# Exploring a minibinder against a HicB family antitoxin

The target is a toxin-antitoxin system HicB family antitoxin from Paenibacillaceae.

Target sequence: MNEPIKDLEYYMNLPYTTSIQKVENDAAPYFFAKIEELPGCHTDGRTQIEALQELEEIKRDYLEIKLEAGVEIPEPNDLPSGKLLLRLPKSLHKQILQDAQKESTSVNQLIVYRLARQTGYEEAVHNAD

Starting binder: MSIRRMYVRVYVRYRLAKENGETLREALKPDAYEALLRAIKEARESEPGSRRFRVVEENWEPEFIEELREVIEEA

Computed backbone of the complex, before any changes:
């Protein structure tokens, strides 16, 4: 079975994050609008509505060119891999090894637990692998 | 096509060119180059001076604007 084709309509309907901000200089103010996940996908206008309406056309142009070129297009729900490399002071590394042994857990699980607890991550027992 | 839409189209190609070790000039097809020049002429004639181009320059990375300026000056 072939996988679904990710064409222009597919990307146009994804829940990208649109942001808009008023830029006030000593001259006439304007509104700047962008798609957060698509670098360079932005525009401006004299009103919020003008900027957002033009942004829709800008987004279409942006996506058409990337699709034509066959390059990967960021999606708003992409999650990172969950893997990273930590560099630790040697003494902290030793302490974490000792703590993991005392708590009968792996070093990886201990680090994930402590990071989740400190940051307030609601799924603190979620597997990190 | 508006100058803002033209700039985003050129910018996507600029980023692809950088990934391939090419300059923007090398990556622009002749029809895209001519369309860019036409859009710039129209923008200059309709609103000569600073606001349109100043807002564009403020909102794009300086390296892109520098390469774009070099391409435009060959016209």
């Amino acid at each position: 079975m072939n996988e679904p084709i990710k064409d222009l309509e597919y990307y146009m309907n994804l829940p990208y994050t649109t942001s808009i901000q008023k830029v006030e200089n000593d001259a006439a103010p304007y509104f700047f609008a962008k798609i957060e996940e698509l670098p360079g996908c932005h525009t401006d206008g004299r009103t919020q509505i003008e900027a957002l309406q033009e942004l829709e056309e800008i987004k279409r142009d942006y996506l058409e060119i990337k699709l034509e070129a066959g390059v990967e297009i960021p999606e708003p729900n992409d999650l990172p891999s969950g893997k990273l490399l930590l560099r630790l002071p040697k003494s902290l590394h030793k302490q974490i090894l000792q703590d993991a042994q005392k708590e009968s857990t792996s070093v990886n699980q201990l680090i994930v637990y402590r990071l989740a607890r400190q940051t307030g991550y609601e799924e603190a027992v979620h597997n990190a692998d | 096509m508006s100058i803002r839409r033209m700039y985003v189209r050129v910018y996507v190609r600029y980023r692809l060119a950088k990934e391939n070790g090419e300059t923007l000039r090398e990556a622009l097809k002749p029809d895209a180059y001519e369309a860019l020049l036409r859009a710039i002429k129209e923008a200059r004639e309709s609103e000569p001076g600073s606001r349109r181009f100043r807002v564009v320059e403020e909102n794009w990375e300086p390296e892109f604007i520098e390469e774009l300026r070099e391409v435009i000056e060959e016209a």

All structures and binding outcomes here are computed predictions, not measurements.

## Trial 1: Y11M

The starting binder is our first reference. Its Y11, in helix 1, lies against G40 in a target loop. The predicted effect of Y11M is strongly negative, with no reliable binding pose. Glycine leaves backbone exposed, which a flat ring may cover better than a flexible methionine.

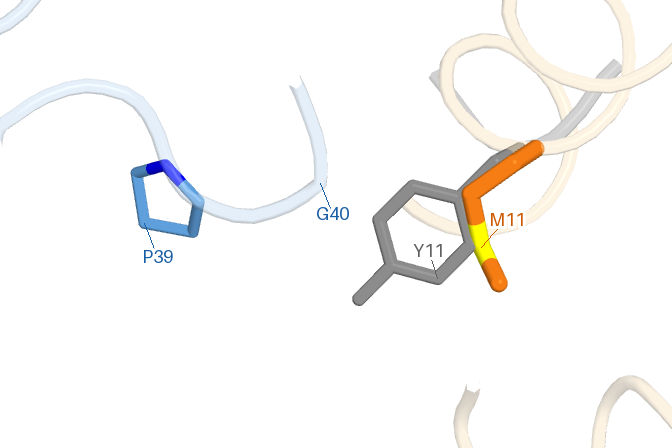
Y11M near target P39 and G40, with the old side chain gray, the new one orange and target residues blue. In every panel, a dashed line is a polar contact in that particular model; a bond that most other predictions lack is treated as absent in the text.

## Trial 2: W60I

The binder's loop residue W60 rests on target G40 and H42. Swapping it for isoleucine has a large negative predicted effect. I60 only grazes H42, and new salt bridges elsewhere do not compensate. This patch probably needs a broader side chain.

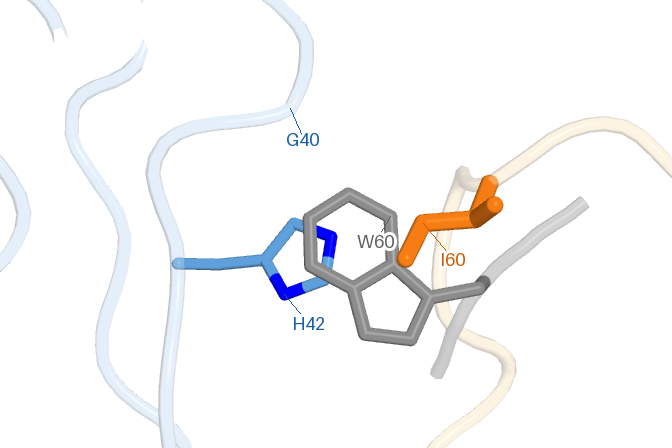
W60I beside target G40 and H42.

## Trial 3: R9N and V12T

In helix 1, R9 pairs with target D61 and touches I65, while V12 contacts target Y62, I65 and K66. The predicted effect is negative. N9 loses D61 and T12 loses Y62. Neither mutation is isolated, though giving up a salt bridge to this acidic helix is a plausible cost.

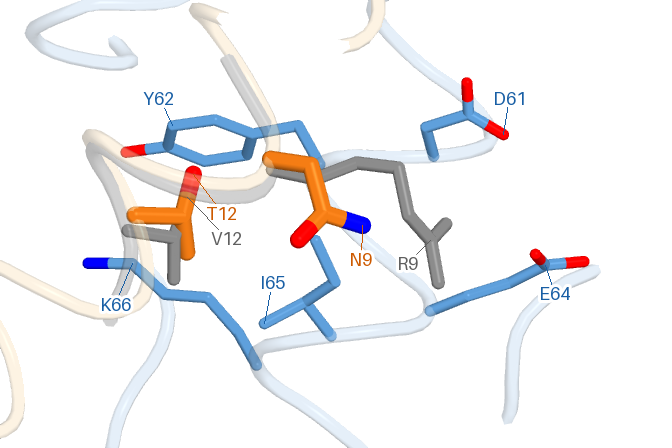
R9N and V12T with target D61, Y62, I65 and K66.

## Trial 4: V8W

Binder V8 nestles against I58 and Y62 on the target helix. With tryptophan here, the predicted effect is sharply negative, and the model finds no convincing pose. The large ring probably cannot fit a space that suits valine.

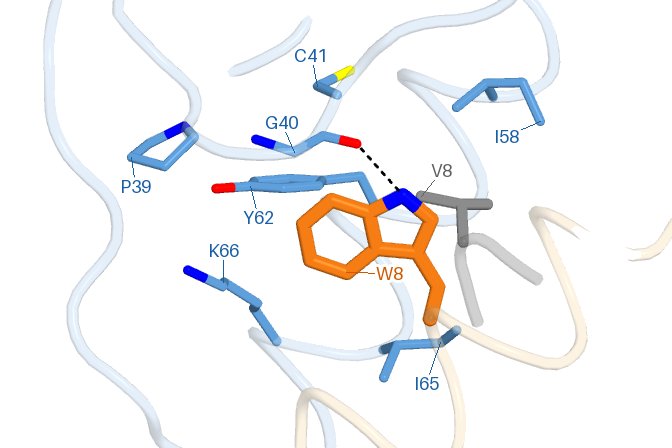
V8W among target residues including G40, I58 and Y62.

## Trial 5: L16W and V55N

L16, in helix 1, touches target V71, and V55, in helix 3, lies against target Y30 and D44. Together the mutations have a negative predicted effect. W16 still reaches V71, while N55 keeps only Y30. Extra bulk at 16 or polarity at 55 could be responsible.

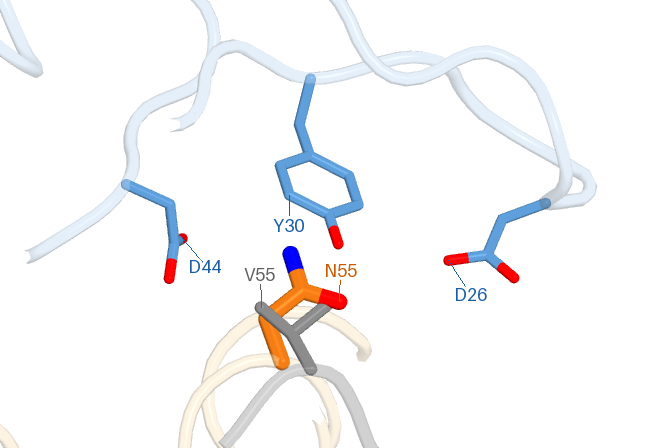
V55N near target D26, Y30 and D44.

## Trial 6: L16I

This mutation changes only the leucine facing target V71. The predicted effect is positive, and L16I enters the reference. I16 still touches V71, while binder R4 gains a hydrogen bond to the target's D44 backbone and binder V8 loses Y62. Isoleucine may fit better, but the contacts do not clearly explain the gain.

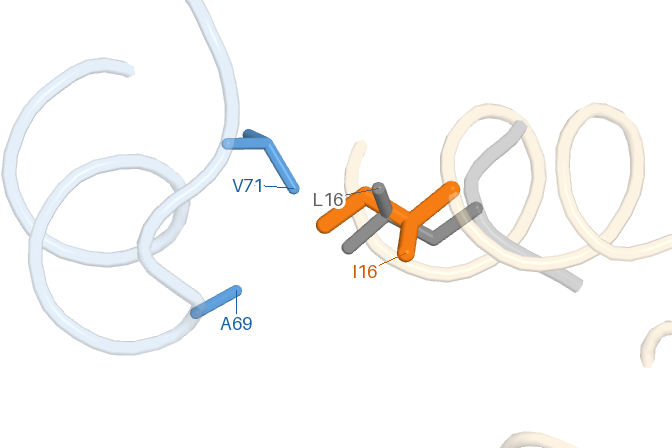
L16I beside target A69 and V71.

## Trial 7: I16Q and W60K

I16 meets target V71, and W60 covers target G40 and H42. The pair's predicted effect is strongly negative, leaving no dependable pose. Both mutations make a hydrophobic contact polar. Losing the ring could be enough, judging from trial 2.

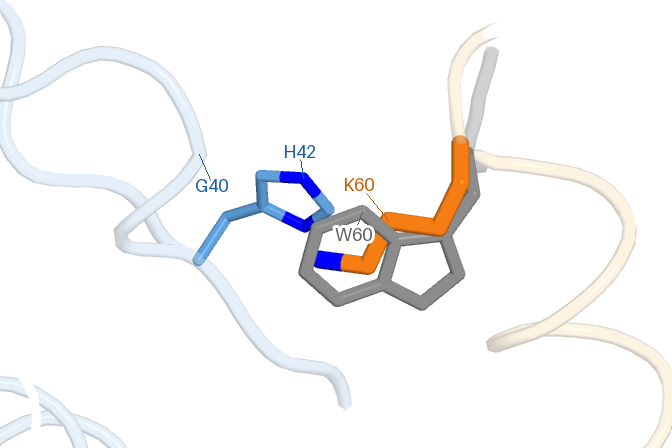
W60K near target G40 and H42.

## Trial 8: R54Y and N59L

In helix 3, R54 forms a salt bridge with target D26. N59 touches target F32, hydrogen-bonds to Y30 and makes a backbone hydrogen bond with H42. The predicted effect is very negative, and the complex cannot be modeled with confidence. Tyrosine lacks the charge and leucine the side-chain hydrogen bonding, so either could matter.

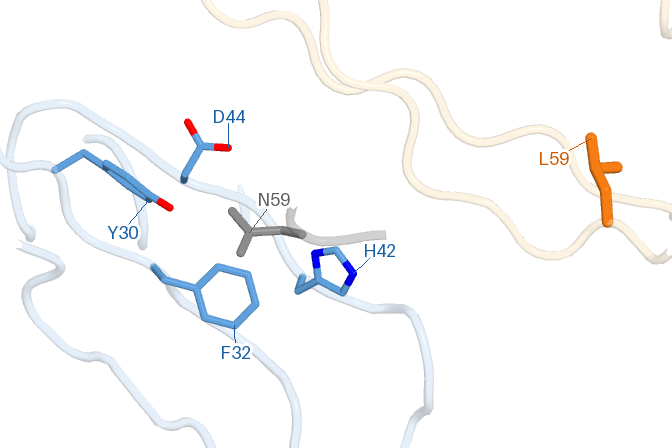
N59L laid onto the earlier design's pose, with target Y30, F32, H42 and D44.

## Trial 9: G49D

G49 sits in a binder loop without lasting target contact. The predicted effect of aspartate is neutral, so the reference stands. D49 also stays clear of the target, which probably explains the tolerance, although binder R51 loses a salt bridge to target D26.

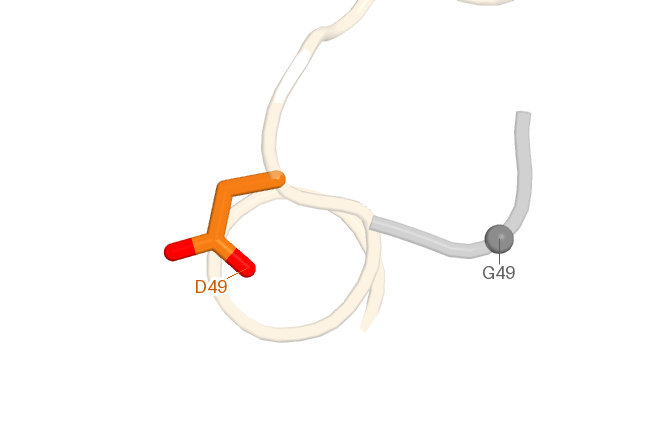
G49D, with the old binder laid onto the new pose and no target residue close enough to draw.

## Trial 10: R4K and R5E

In helix 1, R4 pairs with target D44, hydrogen-bonds to its backbone and touches E54. R5 pairs with target D61 and lies along E57 and I58. Here the predicted effect is negative. K4 forms salt bridges with D44 and E54, but E5 puts a negative charge near E57 and D61. Repulsion is the likelier culprit.

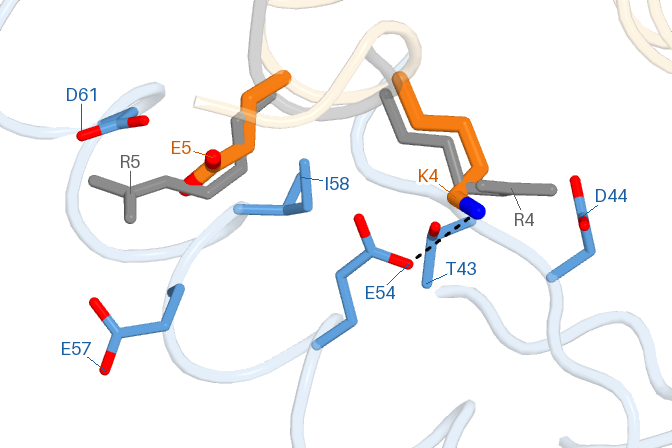
R4K and R5E with target D44, E54, E57, I58 and D61.

## Trial 11: R4Y and W60Q

These mutations replace the arginine paired with target D44 and the tryptophan over target G40 and H42. The predicted effect comes out negative. Y4 lies along H42, T43 and D44, hydrogen-bonding to the last, while Q60 only brushes its patch. The missing ring at 60 is again a suspect.

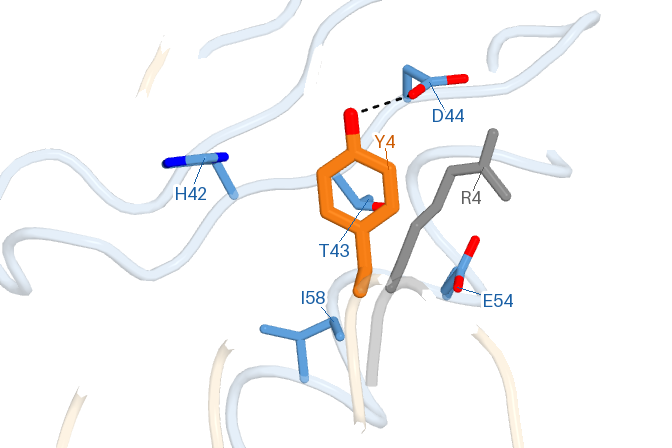
R4Y near target H42, T43 and D44.

## Trial 12: R15Q and F53M

Neither R15 in helix 1 nor F53 in helix 3 has a consistent target contact. The predicted effect is positive, and both mutations join the reference. Q15 hydrogen-bonds to target K66 and the P39 backbone, while M53 remains uninvolved. A neutral amide may suit the neighboring lysine better than arginine does, though M53 could help indirectly.

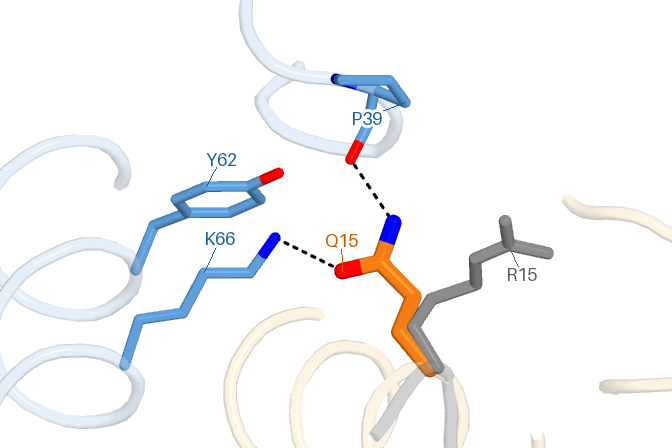
R15Q with target P39, Y62 and K66.

## Trial 13: R4Q and V12T

R4 engages target D44 and E54, and V12 meets target Y62, I65 and K66. The predicted effect is roughly neutral, and neither mutation is kept. Q4 hydrogen-bonds to D44, and T12 again loses Y62. Unless the two offset each other, both are tolerated, which points toward R9N as the problem in trial 3.

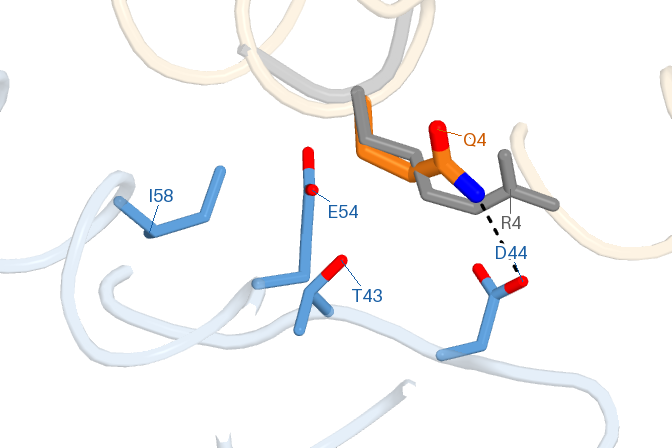
R4Q near target T43, D44 and E54.

## Trial 14: R51F and V55F

In this reference, binder R51 touches target A28 and hydrogen-bonds to the A28 and P29 backbone. V55 contacts target Y30 and D44. Two phenylalanines give a negative predicted effect. F51 moves to Y30 and R46, and F55 keeps valine's partners, but binder E58 and N59 lose their hydrogen bonds to Y30. The rings may crowd that tyrosine.

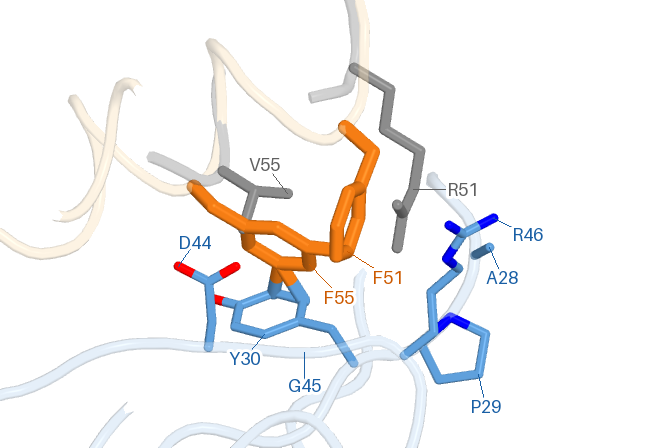
R51F and V55F with target A28, P29, Y30, D44 and R46.

## Trial 15: R4Q and W60Y

Again the starting points are R4, by target D44 and E54, and W60, on target G40 and H42. The predicted effect is positive, and the reference takes both mutations. Q4 touches T43 and hydrogen-bonds to D44. Y60 preserves tryptophan's contacts and adds a hydrogen bond to the G40 backbone, while binder Q15 gains one to target Y62. Tyrosine's combination of ring and hydroxyl is an appealing explanation, but it is not tested alone.

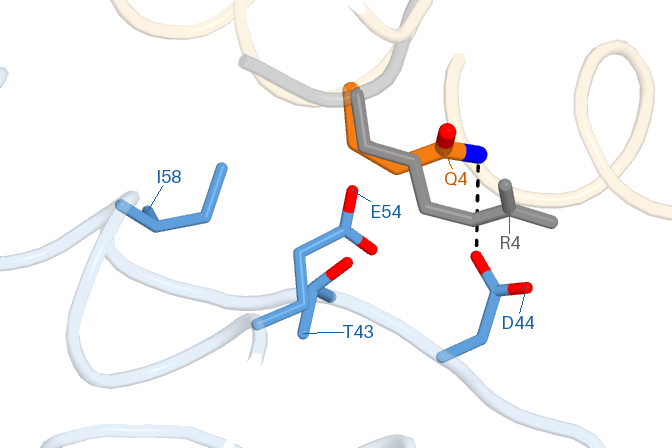
R4Q beside target T43, D44, E54 and I58.

## Trial 16: R9Y and R52E

R9 pairs with target D61 and touches I65. R52, in helix 3, now forms salt bridges with target D44 and E54 and hydrogen-bonds to the D44 backbone. The predicted effect is heavily negative. Y9 keeps only I65, E52 disengages, and binder Y60 no longer rests on G40. Removing positive charge from two acidic patches probably explains the drop.

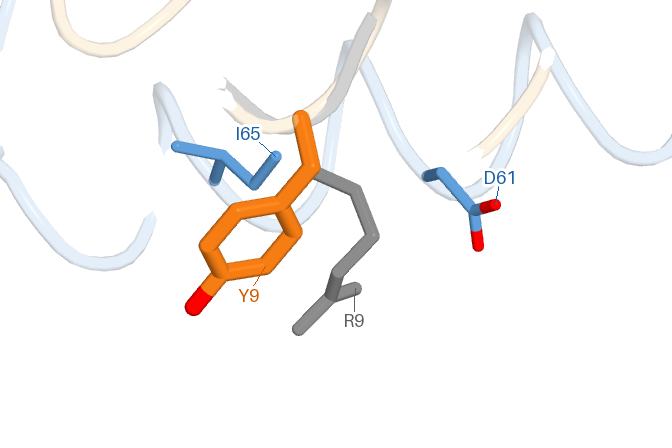
R9Y near target D61 and I65.

## Trial 17: R51V and V55R

Binder R51 now touches target Y30 and pairs with D44, while V55 sits against Y30, F32 and D44. This exchange has a negative predicted effect. V51 loses steady contact. R55 keeps Y30 and pairs with D44 but gives up F32, and binder R52 loses D44. The relocated arginine may simply compete with its neighbor.

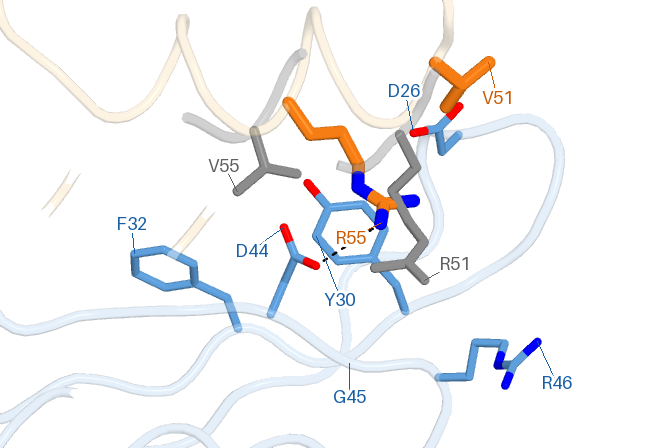
R51V and V55R with target Y30, F32 and D44.

## What this target wants

The best design comes from trial 15 and carries R4Q, R15Q, L16I, F53M and W60Y. Its interface is modeled with confidence, and its predicted binding is far better than the starting binder's.

Final binder: MSIQRMYVRVYVRYQIAKENGETLREALKPDAYEALLRAIKEARESEPGSRRMRVVEENYEPEFIEELREVIEEA

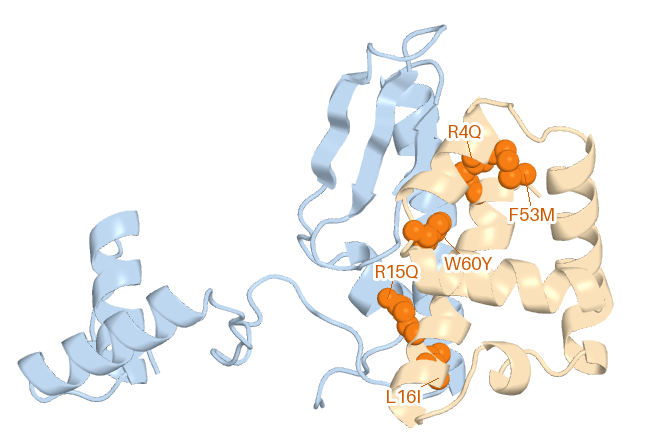
The final complex, with the target pale blue, the binder pale orange and side chains that differ from the start as orange spheres.

The predictions favor positive charge facing the target's acidic residues: binder R5 and R9 at D61, R51 and R52 around D44, and R54 at D26. This evidence comes from paired mutations, so individual contributions are uncertain. Position 4 can do without a charge, with glutamine hydrogen-bonding to D44.

Over target G40, they favor aromatic rings at binder positions 11 and 60. Compact hydrophobic side chains suit the other nonpolar contacts: V8 at target I58 and Y62, I16 at V71, and V55 at Y30 and F32. Position 12 appears to accept valine or threonine. Amides serve at binder Q15, facing target P39, Y62 and K66, and at N59, beside the target's strands.

The predictions argue against acidic residues at binder positions 5 and 52, bulk at 8 and probably 55, and losing the rings at 11 and 60.